The target is an ArnR1-like winged helix-turn-helix domain-containing protein from Thermoprotei.

Target sequence: MNPREKLLAMLKAMVDRLVSPSDVIASTGLPRYEVLAAFHVFEALGIVKRVYSRGNYRLYQLTEEGVKLLKALEKKGDIKIDVEEVSIEAQEGEATISVEA

Starting nanobody, numbered sequentially along its chain: QVQLVESGGGLVQAGGSLRLSCAVSGRSLIDAAIGWFRQAPGKEREFVATIFWEPGIELYADSVKGRFTISRDTAKNMVFLQMNSLKIEDTALYYCAVILDWRGKRWNSPAEYDYWGQGTQVTVSS

Computed backbone of the complex, before any changes:
């Protein structure tokens, strides 16, 4: 399974579901360390959001951005990531990140 | 072996409120998700809201977010749907349903739900 196929499999496992990383490991058959590392990246990029946490037990939900990424990956063709800085005076300035392959 | 009994439906004016109840019996709900669905005449059954018994996470359809609140009473095995700011478009037969084990299931898909109530009618008039 190539990297794009692995990414697709993980995202599909989360559609309209409430998941832990263990649930994704079980449903995809991917190596545990790959799935755990991917969840760190997913959370940092806003692809998933954590909706519950108690000790080491954590539940996640695919975000709107995660659904957009899934749909983009299902299409044949390249994905482009554009990293943009939104110039806003307030400390809560916005940054826009688009995925580019 | 699982029974769901809805109540609390009725006729209400637009802008009004209703509270639906769903009594669930026959099984432990520890692994369950309980959802509300609705069906207007001539339309398909539509997801409204779901609550996961543990850990109590609530999920809503976009069309009801901010107006409806799902909740549970774990001691009585009951689920409630508080419906505020009702619109004519909310007129439907409201069903409660249960997924006995929500792991791996699509929480907004009627096909994933194991048992269904008979429904309670909500009619919103102008």
């Amino acid at each position: 399974m190539n990297p794009r196929e692995k990414l697709l499999a993980m995202l599909k496992a989360m559609v309209d579901r409430l998941v832990s990383p263990s649930d994704v490991i079980a449903s995809t058959g991917l190596p545990r360390y790959e799935v755990l590392a991917a969840f760190h990246v997913f959370e940092a990029l806003g692809i998933v959001k954590r909706v519950y946490s108690r000790g080491n037990y954590r539940l996640y939900q695919l975000t709107e951005e995660g659904v957009k990424l899934l749909k983009a990956l299902e299409k044949k063709g390249d994905i482009k990531i554009d990293v943009e800085e939104v110039s806003i005076e307030a400390q809560e300035g916005e940054a826009t990140i688009s995925v580019e392959a | 072996q699982v029974q769901l009994v809805e109540s609390g439906g009725g006729l209400v004016q637009a802008g009004g409120s209703l509270r639906l109840s769903c009594a669930v019996s026959g099984r432990s709900l520890i692994d369950a998700a309980i959802g509300w669905f609705r069906q207007a005449p001539g339309k398909e059954r539509e997801f409204v809201a779901t609550i996961f018994w543990e850990p109590g996470i609530e999920l809503y359809a976009d069309s009801v977010k901010g107006r409806f609140t799902i909740s549970r009473d774990t001691a009585k095995n009951m689920v409630f749907l508080q419906m505020n700011s009702l619109k004519i478009e909310d007129t439907a037969l409201y069903y409660c349903a249960v997924i006995l084990d929500w792991r791996g299931k699509r929480w907004n898909s009627p096909a994933e739900y194991d048992y269904w109530g008979q429904g309670t009618q909500v009619t919103v008039s102008s």

All structures and binding outcomes here are computed predictions, not measurements.

Which direction does predicted binding move with F52->L in the binder's CDR2?

Downward. Leucine still rests against target L18, as phenylalanine does, and binder L59 joins it there. However, binder P55 loses its contact with target L59, and binder R103 loses its salt bridge to target D23. A broad aromatic ring may seat the binder better than a smaller, branched side chain.

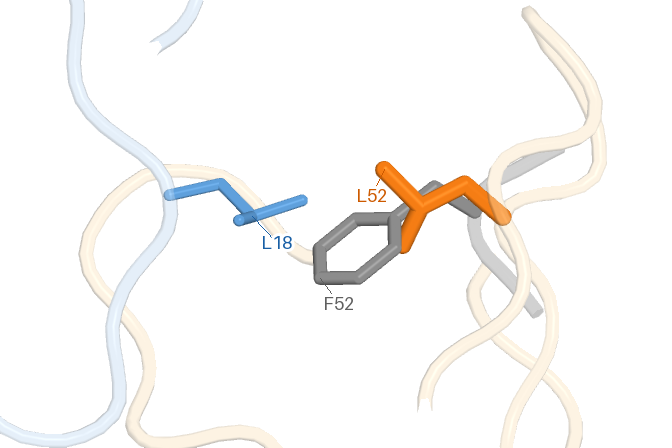
F52->L beside target L18, with the old side chain in gray, the new one in orange and the target in blue. Only one of the repeated predictions is pictured each time, with dashes for its possible hydrogen bonds; the description keeps to bonds found in a majority of the models.

How would you summarise the predicted effect of P55->W in CDR2?

Reduced binding. Proline lies against target Y52 and L59, whereas tryptophan keeps target Y52 but trades L59 for Y57. The large indole is probably too bulky to settle where the proline sits.

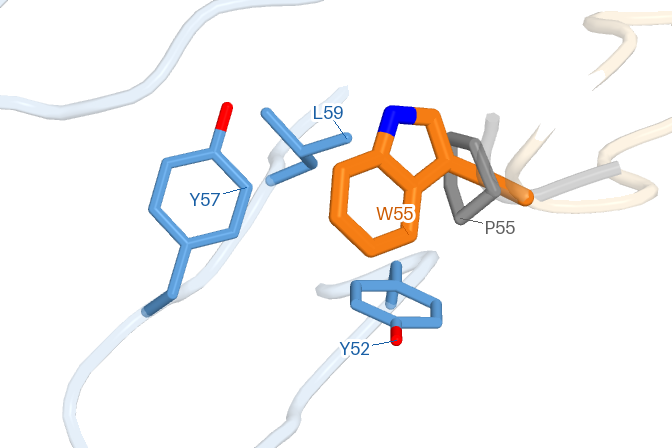
P55->W with target Y52, Y57 and L59.

Where does the CDR3 mutant N108->I stand relative to the best design so far?

Far behind in predicted binding. Asparagine both touches target D16 and forms a hydrogen bond with it. Isoleucine stays in contact but cannot supply that bond, which likely leaves a charged carboxylate against a greasy surface.

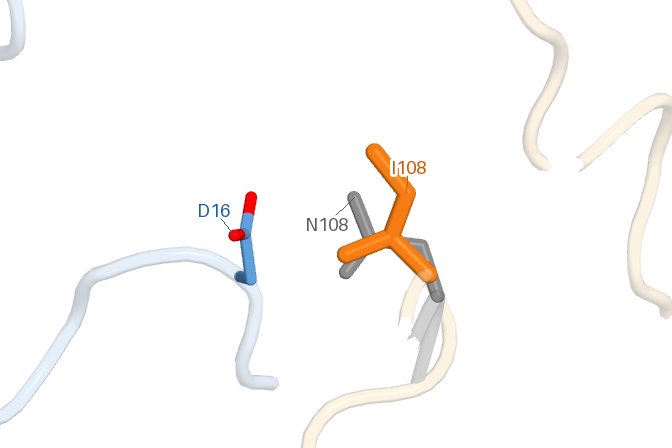
N108->I beside target D16.

If the best design so far acquires F52->Y, which way is binding expected to move?

Upward, and the change is carried forward. Tyrosine preserves the aromatic ring against target L18. Its hydroxyl gains no evident partner on the target, so the contacts do not explain the improvement.

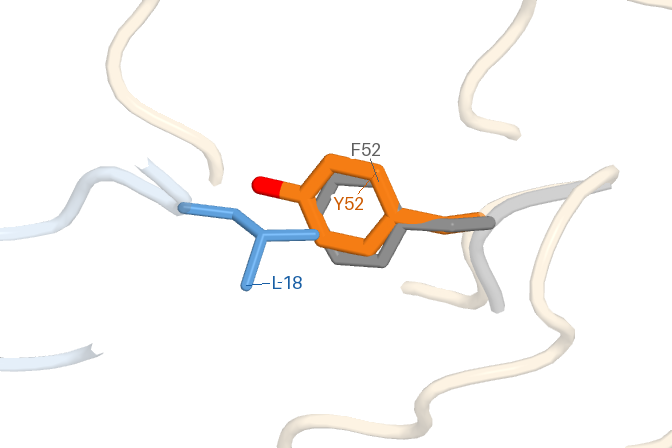
F52->Y beside target L18.

Does N108->F leave the target bound more firmly than the best design so far does?

No, the prediction is for much weaker binding. Like isoleucine, phenylalanine touches target D16 but gives up the hydrogen bond. That differently shaped hydrophobic residues both fail suggests that this spot needs a polar partner for the aspartate.

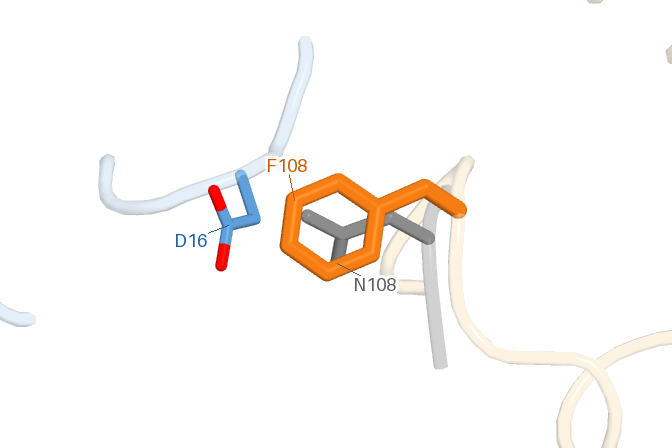
N108->F beside target D16.

Which direction does modelled binding move with L59->S in CDR2 and R106->G in CDR3?

Sharply downward. Binder position 59 only grazes target Q61, whether it holds leucine or serine. Binder R106 lies along target D16 and R17, and glycine leaves little of that contact. Removing the arginine ends a close approach to the like charge of target R17, but lost packing and a looser loop plausibly cost more. Because the changes come together, neither can take the blame alone.

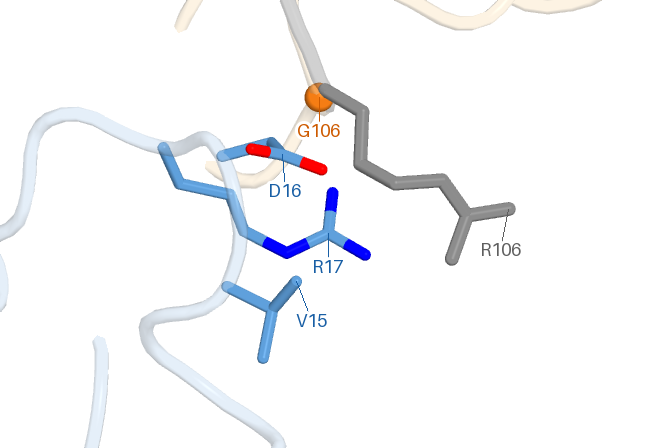
R106->G with target V15, D16 and R17.

What, in brief, is the predicted consequence of W107->K in CDR3?

Greatly reduced binding. Tryptophan covers target D16 and R17, while its backbone forms a hydrogen bond with the backbone of D16. The lysine mutant cannot be placed reliably, so its contacts are unknown. A positive charge might seem suited to the aspartate, but a flexible chain probably cannot replace the broad, rigid ring.

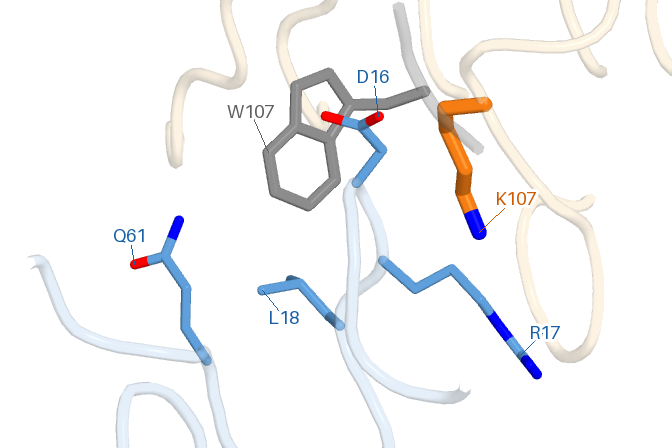
W107->K with target D16, R17, L18 and Q61.

Where does the CDR3 mutant R103->F rank against the best design so far?

Far behind, by prediction. In this comparison arginine only brushes target D23 and Y57, and phenylalanine brushes Y57 alone. Elsewhere, binder E54 gains a salt bridge to target R54, and binder W107 gains contact with target L18 and Q61. Meanwhile binder P55 parts from target L59, and binder W102 from target L18. This rearrangement may contribute to the drop, as may the loss of a positive charge near target D23.

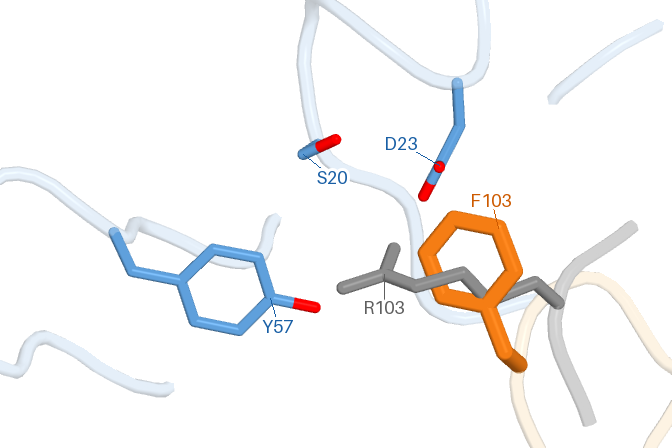
R103->F with target S20, D23 and Y57.

Supposing the best design so far takes on I57->V in CDR2, which way does binding go?

Upward, as modelled, so valine is kept alongside binder Y52. It meets target L18 and V51 just as isoleucine does, and binder W107 now reaches target Q61. Trimming a methyl group may let the binder settle more snugly while preserving the hydrophobic contact.

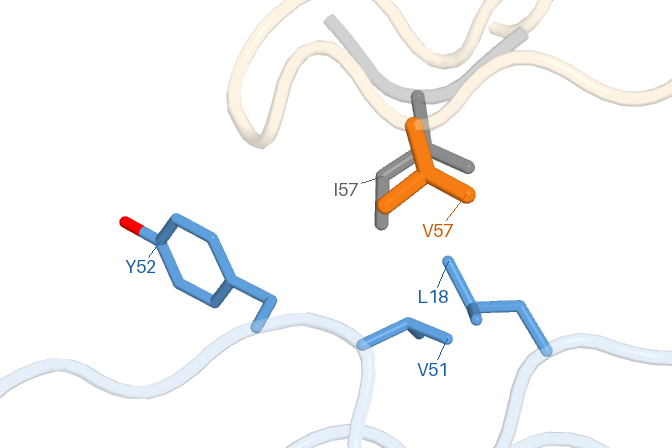
I57->V with target L18, V51 and Y52.

Is the target held more firmly when the binder carries both R103->F and R106->Y?

No, far less firmly, according to the prediction. In the best design so far, R103 forms a salt bridge with target D23 and a hydrogen bond with target Y57. Binder R106 lies against target D16 and R17 and pairs with the charge of D16. The mutant has no dependable modelled position. Losing positive charges that face aspartates is a likely cause, and since R103->F is very damaging alone in an earlier design, the share of R106->Y is unclear.

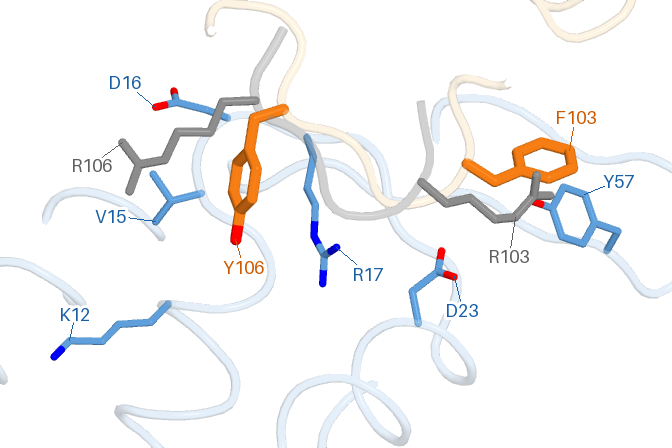
R103->F and R106->Y with target D16, R17, D23 and Y57.

Which way does predicted binding shift with Y52->P in the binder?

Downward. Proline scarcely reaches target L18, where tyrosine makes close contact. Binder W107 gains a hydrogen bond to the backbone of target D16 but loses target Q61. Together with the leucine result, this suggests a preference for an aromatic ring at binder position 52, although proline may also strain the backbone.

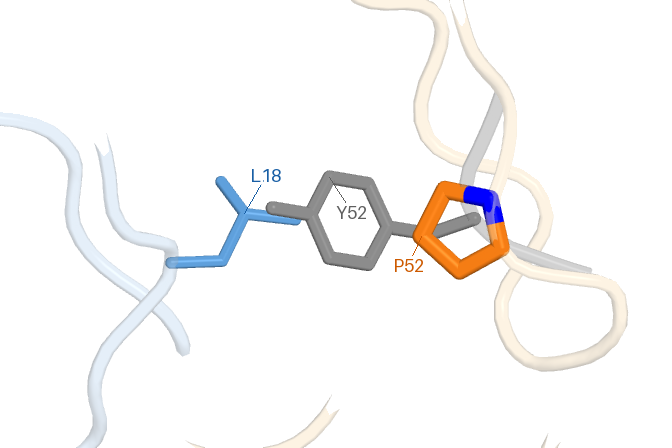
Binder Y52->P beside target L18.

How would you sum up the computed effect of E54->N in CDR2?

Weaker binding. Glutamate forms a hydrogen bond with target Y52, while asparagine finds no lasting contact. The shorter, neutral side chain presumably lacks the reach and accepting strength that suit a tyrosine hydroxyl.

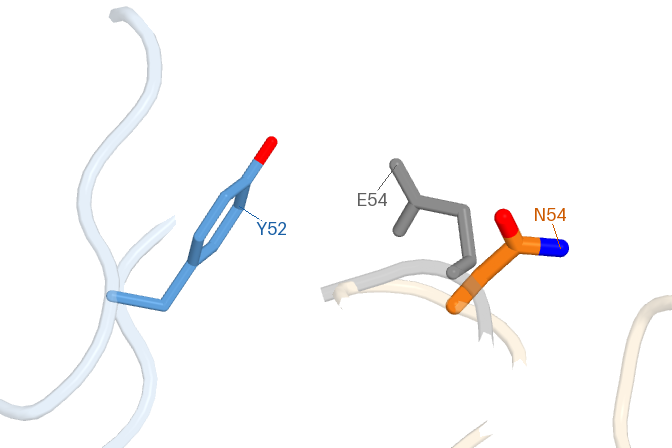
E54->N beside target Y52.

Where does the CDR3 mutant G104->Y stand next to the best design so far?

About level in predicted binding, and glycine stays. The backbone hydrogen bond to target R17 survives, and the new ring leans on target D23. There appears to be room for a large side chain here, but the added contact brings no clear benefit.

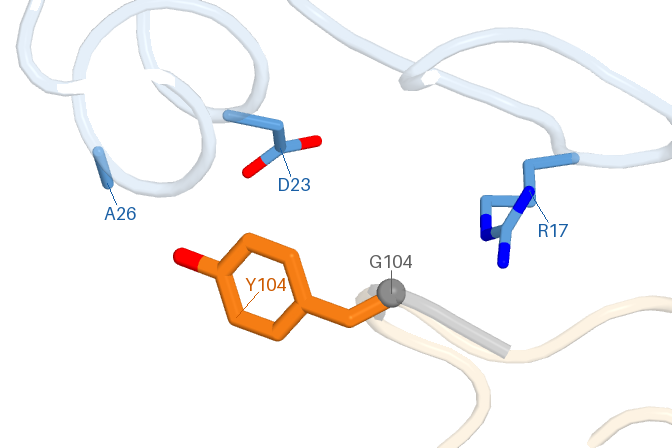
G104->Y with target R17, D23 and A26.

If W107->F enters the best design so far, where is binding expected to go?

Downward. Phenylalanine retains the backbone hydrogen bond with target D16 and still covers target D16 and R17, but it falls short of target Q61. The penalty is milder than with lysine, which suggests that a smaller aromatic ring does part of tryptophan's job.

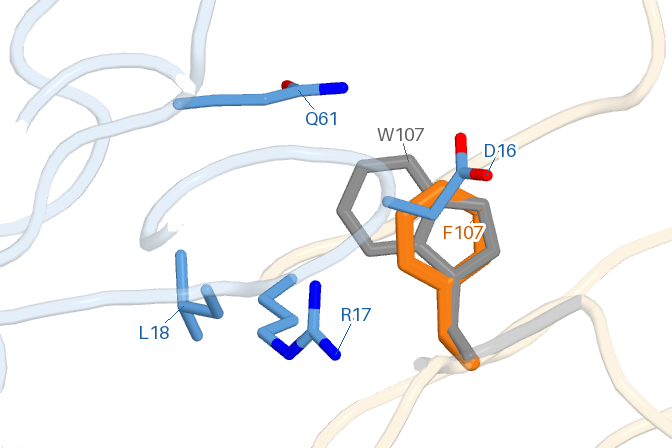
W107->F with target D16, R17, L18 and Q61.

Do P55->V and L59->V together in CDR2 leave the target bound more firmly?

Yes, more firmly in the prediction, and both are carried forward. Binder V55 touches target Y52 and L59 as proline does, and binder V59 remains at the fringe of target Q61. The contacts are essentially unchanged, so they neither explain the gain nor show which change produces it.

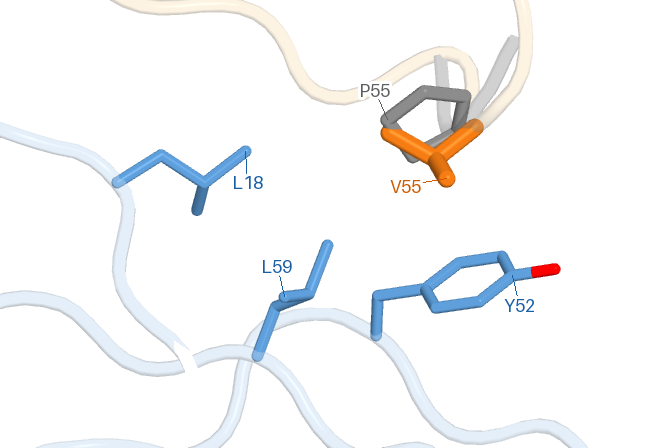
P55->V with target L18, Y52 and L59.

Which direction does computed binding take with V57->L and W107->Y in the binder?

Downward. Leucine keeps target L18 and V51 and adds Q61. Tyrosine preserves the backbone hydrogen bond with target D16 and the contact with D16 and R17, but lets go of Q61. Binder V55 also loses target L59, and binder R103 loses its hydrogen bond to target Y57. Extra bulk at binder position 57 and a smaller ring at 107 both fit earlier trends, though their effects cannot be separated here.

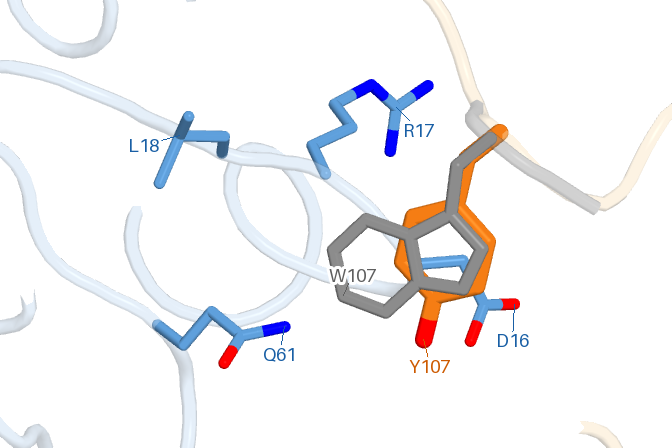
W107->Y with target D16, R17, L18 and Q61.

The best design overall carries F52->Y, P55->V, I57->V and L59->V. It is predicted to bind far better than the starting nanobody, and its interface is modelled with confidence.

Final sequence: QVQLVESGGGLVQAGGSLRLSCAVSGRSLIDAAIGWFRQAPGKEREFVATIYWEVGVEVYADSVKGRFTISRDTAKNMVFLQMNSLKIEDTALYYCAVILDWRGKRWNSPAEYDYWGQGTQVTVSS

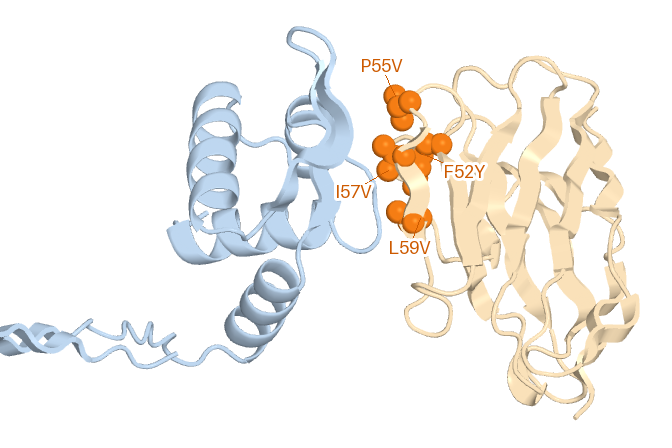
The final complex, with the target in pale blue, the binder in pale orange and the side chains that differ from the start as orange spheres.

The predictions favor a binder whose CDR3 grips the target's D16, R17 and L18 loop. Binder W107 supplies a broad ring and backbone pairing, N108 a hydrogen bond to target D16, and R106 a long side chain lying along target D16 and R17. Binder R103 bonds to target Y57 and, in some models, pairs with target D23. Binder position 104 holds target R17 through its backbone and tolerates either glycine or tyrosine. Binder W102 covers target L18 and L59, though no mutant tests it.

In CDR2, the predictions favor an aromatic residue at 52, preferably tyrosine, and a glutamate at 54 within reach of target Y52. Compact hydrophobic residues at 55 and 57 suit the patch formed by target L18, V51, Y52 and L59, with valine at binder 55 supported only in combination with valine at binder 59. The predictions argue against a bulky ring at binder position 55, hydrophobic residues at 108, smaller replacements for W107, and removing the arginines at 103 and 106.